# Designing a minibinder against a DUF1292 domain-containing protein

The target is a DUF1292 domain-containing protein, and the sequence used here may represent one domain of it. Its binding site spans several β-strands and neighboring loops, with a mixture of nonpolar, polar and charged side chains.

Target sequence: MDPFNIKTGFGEHEVTLTILPHENGYYKVIYFGGVLGAVRYENDTDLWEVVPPEEVEAGDLPLYQDDLSGDRLKIVLDEETVDEIGEEIEQMINQK

The starting binder has 68 residues, with an arginine-rich N-terminal loop followed by two helices.

Starting sequence: RRRRRPATAAEIQFLRNQMQHIAEMIENTRRRLAEAGGRGEGLKRMLRLLEETYALNLRQYEEDIAQS

Modelled complex:
Amino acid sequence: MDPFNIKTGFGEHEVTLTILPHENGYYKVIYFGGVLGAVRYENDTDLWEVVPPEEVEAGDLPLYQDDLSGDRLKIVLDEETVDEIGEEIEQMINQK
Amino acid sequence: RRRRRPATAAEIQFLRNQMQHIAEMIENTRRRLAEAGGRGEGLKRMLRLLEETYALNLRQYEEDIAQS
């Protein structure tokens, strides 16, 4: 599946993230051209969860580095954010 | 459907900022490839992904502008 955009809420704003599906069944989350992390649907818990960093294969894009200038919304892959990202991914997958 | 509100001016600017940064990454990667004489499969793959990400963000930016 090709990369695609999603919009997710963070505070009072929506931001655009790029999702890069990985052949191992998880999805890399790209922000400002860097990898914030990855998420995967877990059958055991029936929830979308953050993939542990040690399980994420090194890719061609660099890891995301926070910008101290303050021009960017800081995105944290907390439980609420991951749930919303997962919902957006499901909507994209189910559009066939 | 009901979730589709027009992007705010701030949100459009955030996306523009993201695109500007990716464009800088593309330029840096192209420079690194030129310094390597066009060799470097990792750099080539990175460049293609950055260009694809930029194109996706540009498409979203154009949609957001049209709806604002």

All structures and binding outcomes described here come from computation rather than experiment. Each round mutates the working design, meaning the best one so far, and is compared with it.

## Round 1: N57Q

Binder N57, in helix 2, only grazes target N5, T16 and T18. With glutamine here, predicted binding is essentially unchanged, and N57 stays. The longer amide forms a hydrogen bond to target T18, but the extra bond brings no evident benefit.

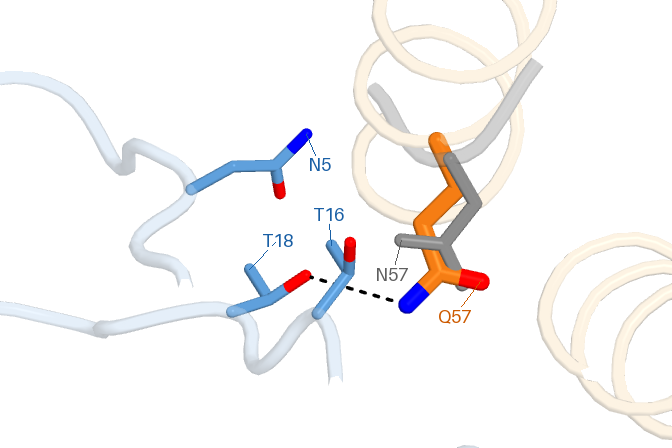
Binder mutation N57Q near target N5, T16 and T18, with the old side chain in gray, the new one in orange and target residues in blue. These views use one predicted model apiece and draw its polar contacts as dashes; the text follows the consensus of the predictions, so the two can differ.

## Round 2: Q18H, I22W and E52K

In helix 1, binder Q18 hydrogen-bonds to the backbone of target T16 and F32 and packs against Y31 and F32, while binder I22 rests on target G33. Binder E52, in helix 2, contacts target P3. Computed binding drops sharply, and the set is discarded.

H18 keeps its F32 contacts but loses T16 and Y31. W22 extends to target I30, and K52 gains a salt bridge with target D2. The lost backbone bond or the bulky tryptophan may outweigh these gains, but the three effects cannot be separated.

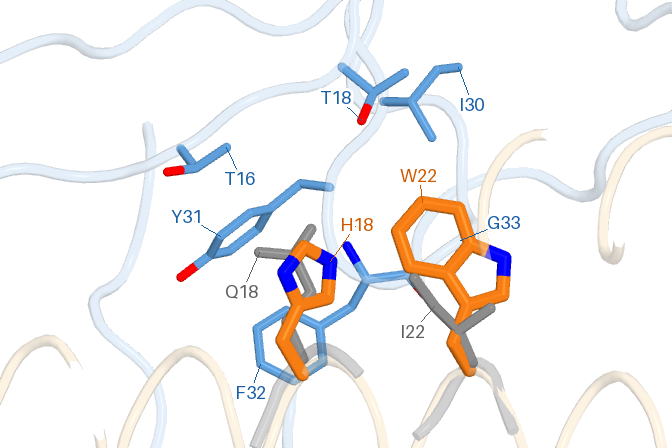
Q18H and I22W with target T16, I30, Y31, F32 and G33.

## Round 3: L15I

Binder L15, in helix 1, packs against target T16. Its isomer isoleucine makes predicted binding much weaker, so leucine is retained. I15 hardly reaches T16, and nearby contacts fall away, between binder E11 and target H13 and between binder F14 and target L73. Branching closer to the backbone probably gives the wrong shape to seat this helix.

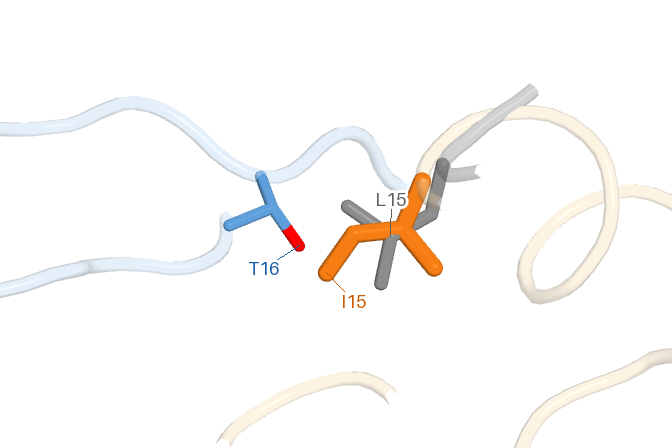
L15I beside target T16.

## Round 4: L56R

Binder L56, in helix 2, lies against target P3 and F4, and its backbone hydrogen-bonds to target N5. Computed binding goes down steeply with arginine, which is rejected. The variant has no reliable modelled placement, so its contacts cannot be read. A long, charged side chain is plausibly a poor substitute for leucine on this nonpolar patch.

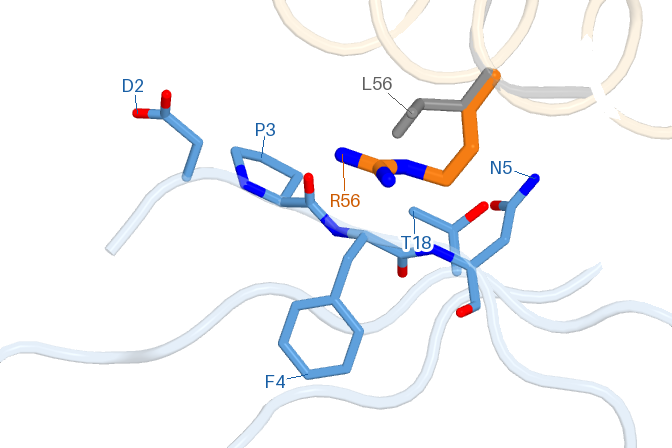
L56R laid onto the earlier design's pose, with target D2, P3, F4, N5 and T18.

## Round 5: M25Y

Binder M25, in helix 1, covers target G33 and P62. Predicted binding holds level with tyrosine, and the working design keeps methionine. Y25 covers the same residues, suggesting room for an aromatic ring. Elsewhere, binder M46 gains contact with target P62, while binder R45 loses its salt bridge to target D60.

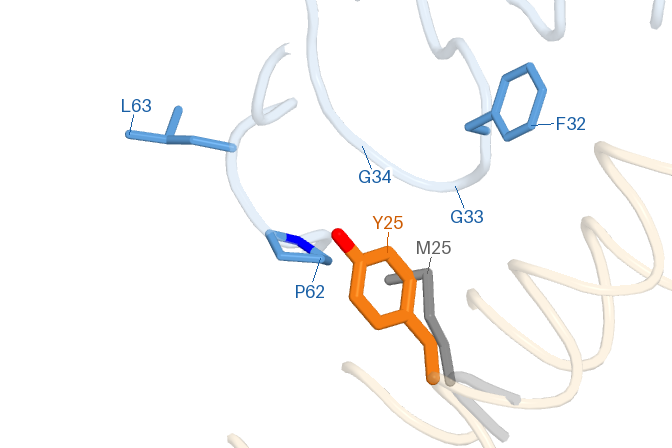
M25Y with target F32, G33, G34, P62 and L63.

## Round 6: Q60L

Binder Q60, in helix 2, packs against target K7 and T16. Leucine leaves predicted binding far weaker and is not adopted. L60 touches the same pair, although binder E11 and F14 both lose contact with target H13. The local contacts do not explain the loss, though a polar amide may suit the lysine and threonine better than a hydrocarbon does.

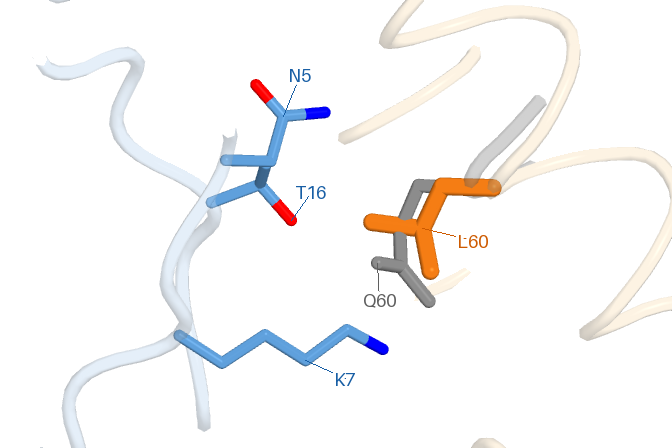
Q60L near target N5, K7 and T16.

## Round 7: N17D

Binder N17, in helix 1, sits against target F32. Computed binding stays about the same with aspartate, and N17 remains. The similarly shaped D17 preserves the contact, so the added negative charge appears tolerable.

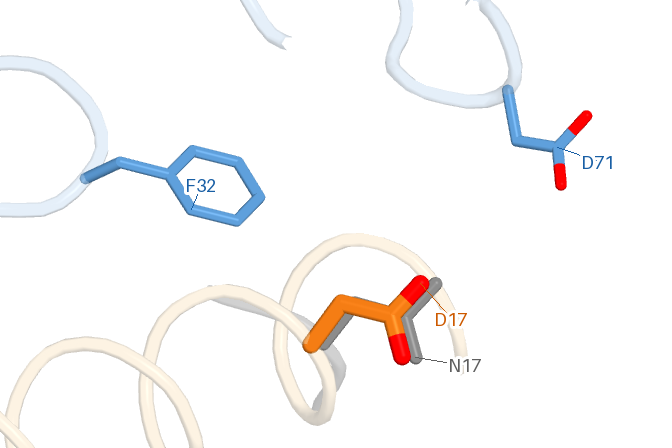
N17D with target F32 and D71.

## Round 8: R1S

Binder R1 begins the N-terminal loop and has no persistent contact with the target. With serine, predicted binding is stronger, and R1S enters the working design.

S1 makes no lasting contact either. Binder N57 gains a hydrogen bond to target N5, and binder L49 loses contact with target D60, but both shifts also occur with the unfavorable L15I. The contacts therefore leave the improvement unexplained.

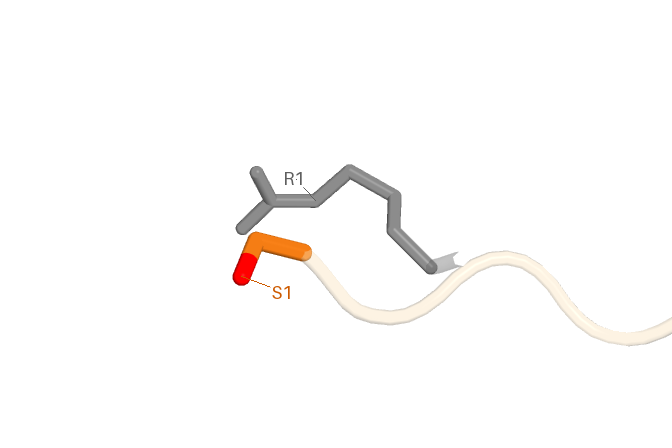
R1S, with the old binder laid onto the new pose and no target residue close enough to be drawn.

## Round 9: L50G, L56V and D64N

All three positions lie in helix 2. Binder L50 packs against target L61, binder L56 engages target P3, F4 and N5, and binder D64 forms a salt bridge with target K7. Computed binding falls heavily, and none of the mutations is kept.

No dependable pose emerges. Glycine removes a nonpolar side chain and tends to destabilize helices, valine has less reach than leucine, and asparagine lacks aspartate's charge. Any could contribute, although a role for position 56 would fit the L56R result.

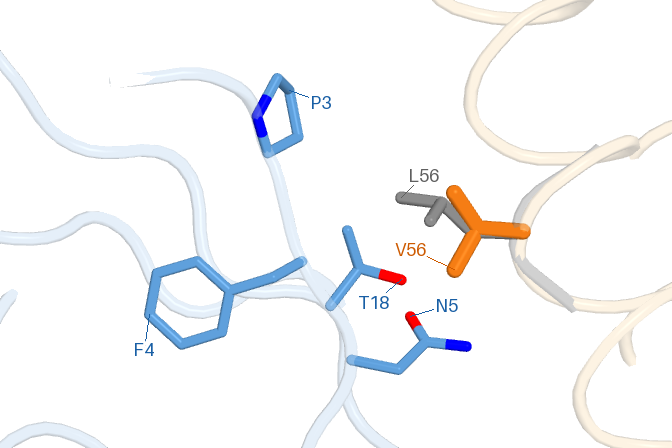
L56V laid onto the earlier design's pose, with target P3, F4, N5 and T18.

## Round 10: R5H, M25F and L49V

Binder R5, in the loop, brushes target E12, H13 and E14. Binder M25 covers target G33 and P62, and binder L49, in helix 2, packs against target L20 and L61. Predicted binding is much weaker for this combination, so it is dropped.

H5 only skims target E14, F25 keeps both contacts, and V49 touches target D60 and L61 but no longer L20. Binder R2 also loses a salt bridge to target E88. Since position 25 tolerates tyrosine, the shortened side chain at 49 is a reasonable suspect, though it is not tested alone.

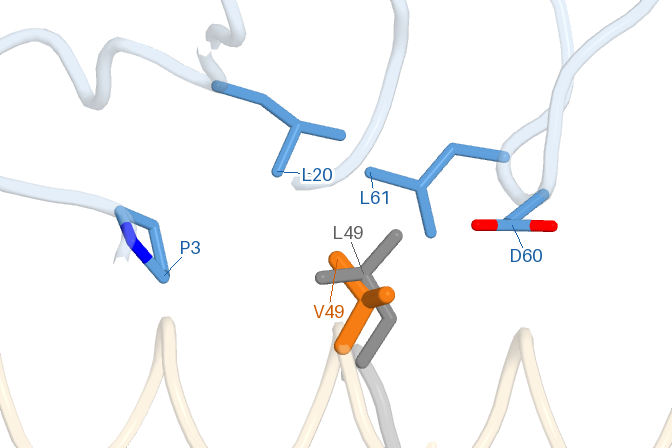
L49V with target P3, L20, D60 and L61.

## Round 11: R4H, F14M and T53I

Binder R4, in the loop, lightly touches target K7 and E14. Binder F14, in helix 1, packs against target H13 and L73, and binder T53, in helix 2, against target T18. Computed binding goes up, and all three mutations join R1S in the working design.

H4 has no sustained contact, M14 and I53 keep their predecessors' partners, and binder I22 regains contact with target G33. Flexible methionine may fit its site more easily, and isoleucine offers more nonpolar surface to the methyl group of T18. The gain cannot be assigned to any one mutation.

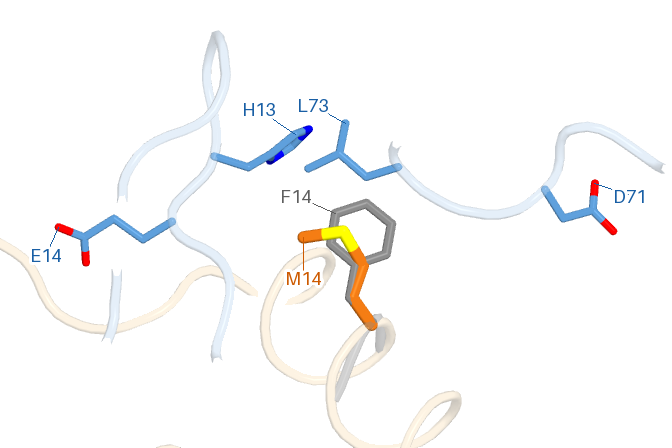
F14M with target H13, E14, D71 and L73.

## Round 12: N57L

In the working design, binder N57 hydrogen-bonds to target N5. Leucine makes little difference to predicted binding and is not carried forward. L57 lacks the bond and only grazes target N5, T16 and T18. Together with N57Q, this suggests that hydrogen bonding from this side chain contributes little.

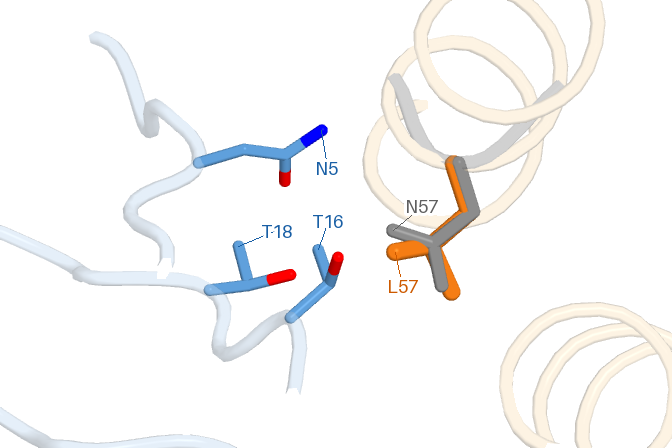
N57L near target N5, T16 and T18.

## Round 13: Q18M

Binder Q18 hydrogen-bonds to the backbone of target T16 and F32 and packs against Y31 and F32. Computed binding is comparable with methionine, and glutamine stays. M18 gives up both bonds but packs against all three target residues. Packing can apparently replace the polar contacts, so a lost hydrogen bond alone is unlikely to explain round 2.

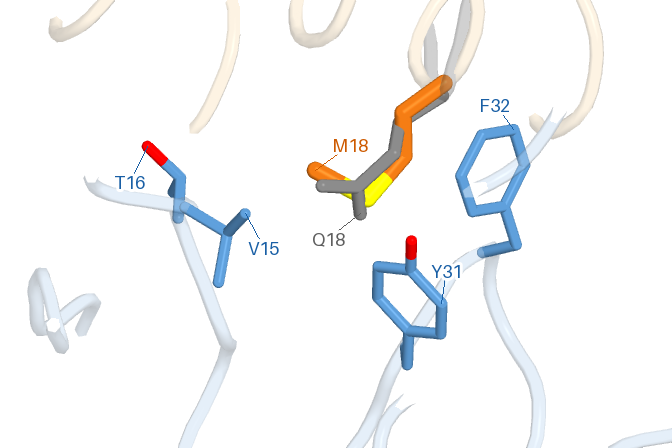
Q18M with target V15, T16, Y31 and F32.

## Round 14: D64Q

Binder D64 is paired with target K7 in a salt bridge. Predicted binding barely moves with glutamine, so D64 is retained. Q64 scarcely touches K7, while binder Q60 trades its K7 contact for hydrogen bonds to target N5 and T16. The bridge seems dispensable, perhaps because Q60 compensates, which points more toward the leucine replacements in round 9.

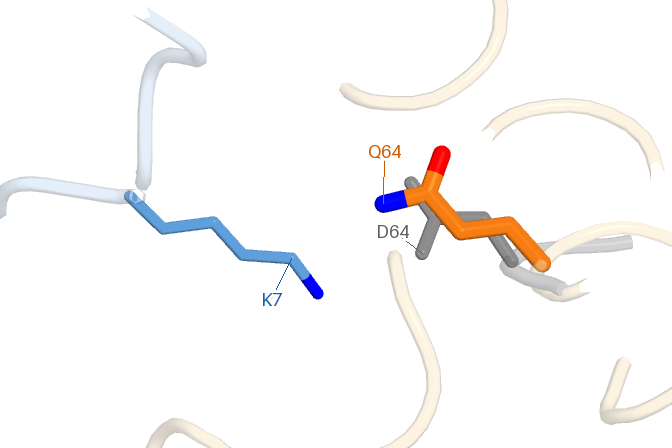
D64Q beside target K7.

## Round 15: H4R, E11D and H21Y

Binder H4 has no stable partner on the target. In helix 1, binder E11 packs against target H13 and E14 and hydrogen-bonds to the E14 backbone, while binder H21 rests on target F32. Computed binding shows no clear change, and the working design stands.

R4 remains unengaged, and Y21 keeps the F32 contact. D11 preserves the backbone bond but loses H13 and sits near the like charge of E14. The tolerated return of arginine hints that R4H is not the main source of the gain in round 11.

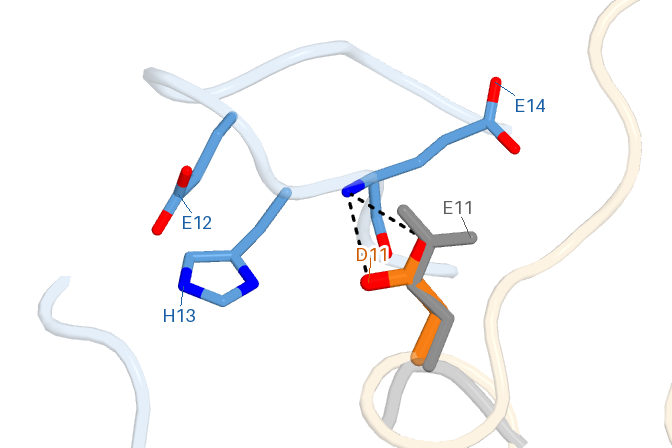
E11D with target E12, H13 and E14.

## Round 16: E52A

Binder E52 packs against target P3, close to the negative charge of target D2. With alanine, predicted binding is about equal, and the mutation is set aside. A52 removes the like-charge pairing but keeps only marginal contact with P3. Either the effects cancel or neither matters much.

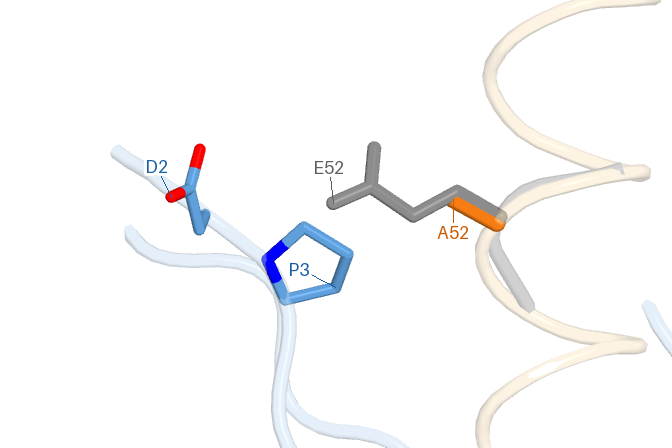
E52A near target D2 and P3.

## Round 17: R5M

Binder R5 makes glancing contact with target E12, H13 and E14. Methionine leaves computed binding much as it was, and arginine remains. M5 has no lasting contact, while binder S1 gains a hydrogen bond to target E88. Despite the nearby glutamates, a positive charge appears unnecessary here.

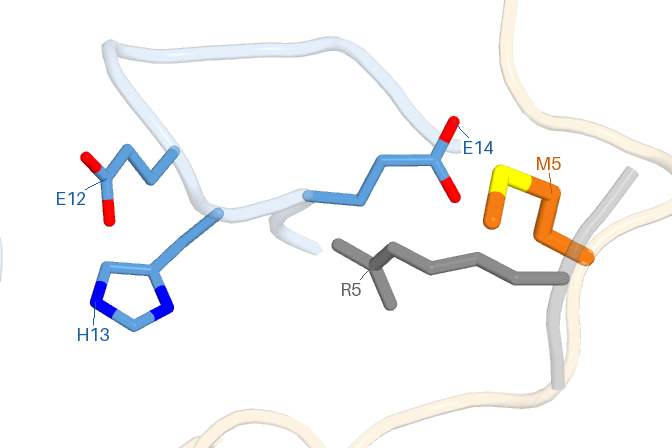
R5M with target E12, H13 and E14.

## Round 18: L58A

Binder L58, in helix 2, has no consistent contact with the target. Predicted binding is effectively the same with alanine, which is not adopted. A58 also lies outside the interface, and alanine suits a helix, which probably explains the tolerance.

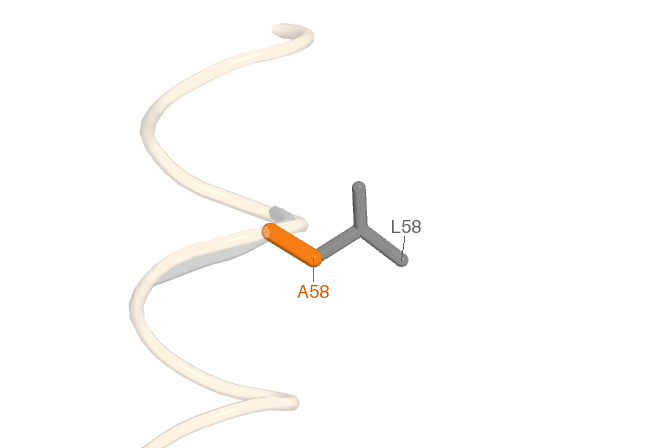
L58A, with no target residue close enough to be drawn.

## Round 19: R5K

Binder R5 sits loosely beside target E12, H13 and E14. Computed binding is similar with lysine, and the working design is unchanged. K5 brushes target E12 and E14, and binder R3 gains a salt bridge to target E88. As with R5M, the result suggests that this position contributes little.

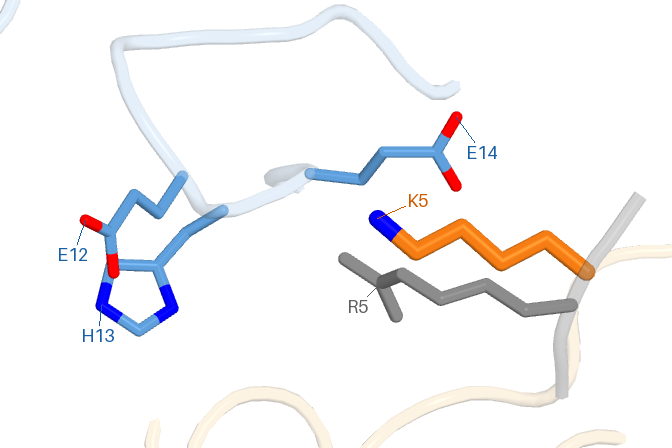
R5K with target E12, H13 and E14.

## The resulting design

The best design comes from round 11 and carries R1S, R4H, F14M and T53I. Its predicted binding is stronger than that of the starting design, and its interface is modelled with confidence.

Final sequence: SRRHRPATAAEIQMLRNQMQHIAEMIENTRRRLAEAGGRGEGLKRMLRLLEEIYALNLRQYEEDIAQS

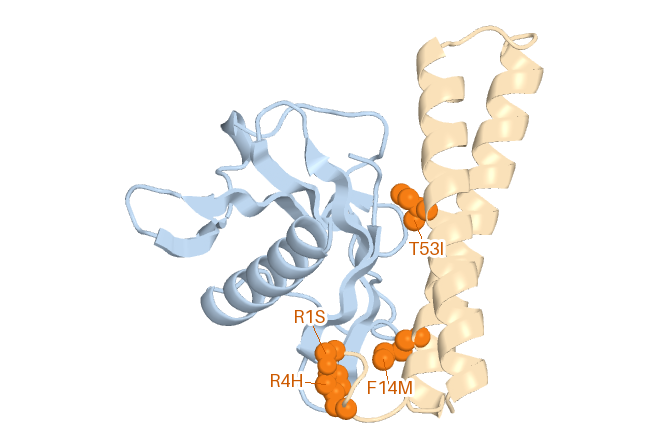
The final complex, with the target in pale blue, the binder in pale orange and side chains that differ from the start as orange spheres.

## What the predictions favor for this target

The predictions favor two helices presenting well-fitted, largely nonpolar side chains to the strands and loops. The clearest preferences are for binder L15 against target T16, binder L56 against target P3 and F4, and polar binder Q60 near target K7 and T16. Isoleucine at 15, arginine at 56 and leucine at 60 are each strongly disfavored.

Evidence from combined mutations is less direct. It supports keeping binder L49 and L50 against target L61, with L49 also reaching L20, and using binder M14 at target H13 and L73 together with binder I53 at target T18. Shortening the helix 2 leucines is best avoided, as is combining Q18H, I22W and E52K.

Around target Y31, F32 and G33, the predictions allow more variety: asparagine or aspartate at binder position 17, glutamine or methionine at 18, and methionine or tyrosine at 25. Binder positions 5, 52, 57, 58 and 64 also accept substitutions, and serine is favored over arginine at position 1 for reasons the contacts do not reveal. Overall, predicted binding appears to depend more on side-chain fit at a few helical positions than on additional hydrogen bonds or salt bridges.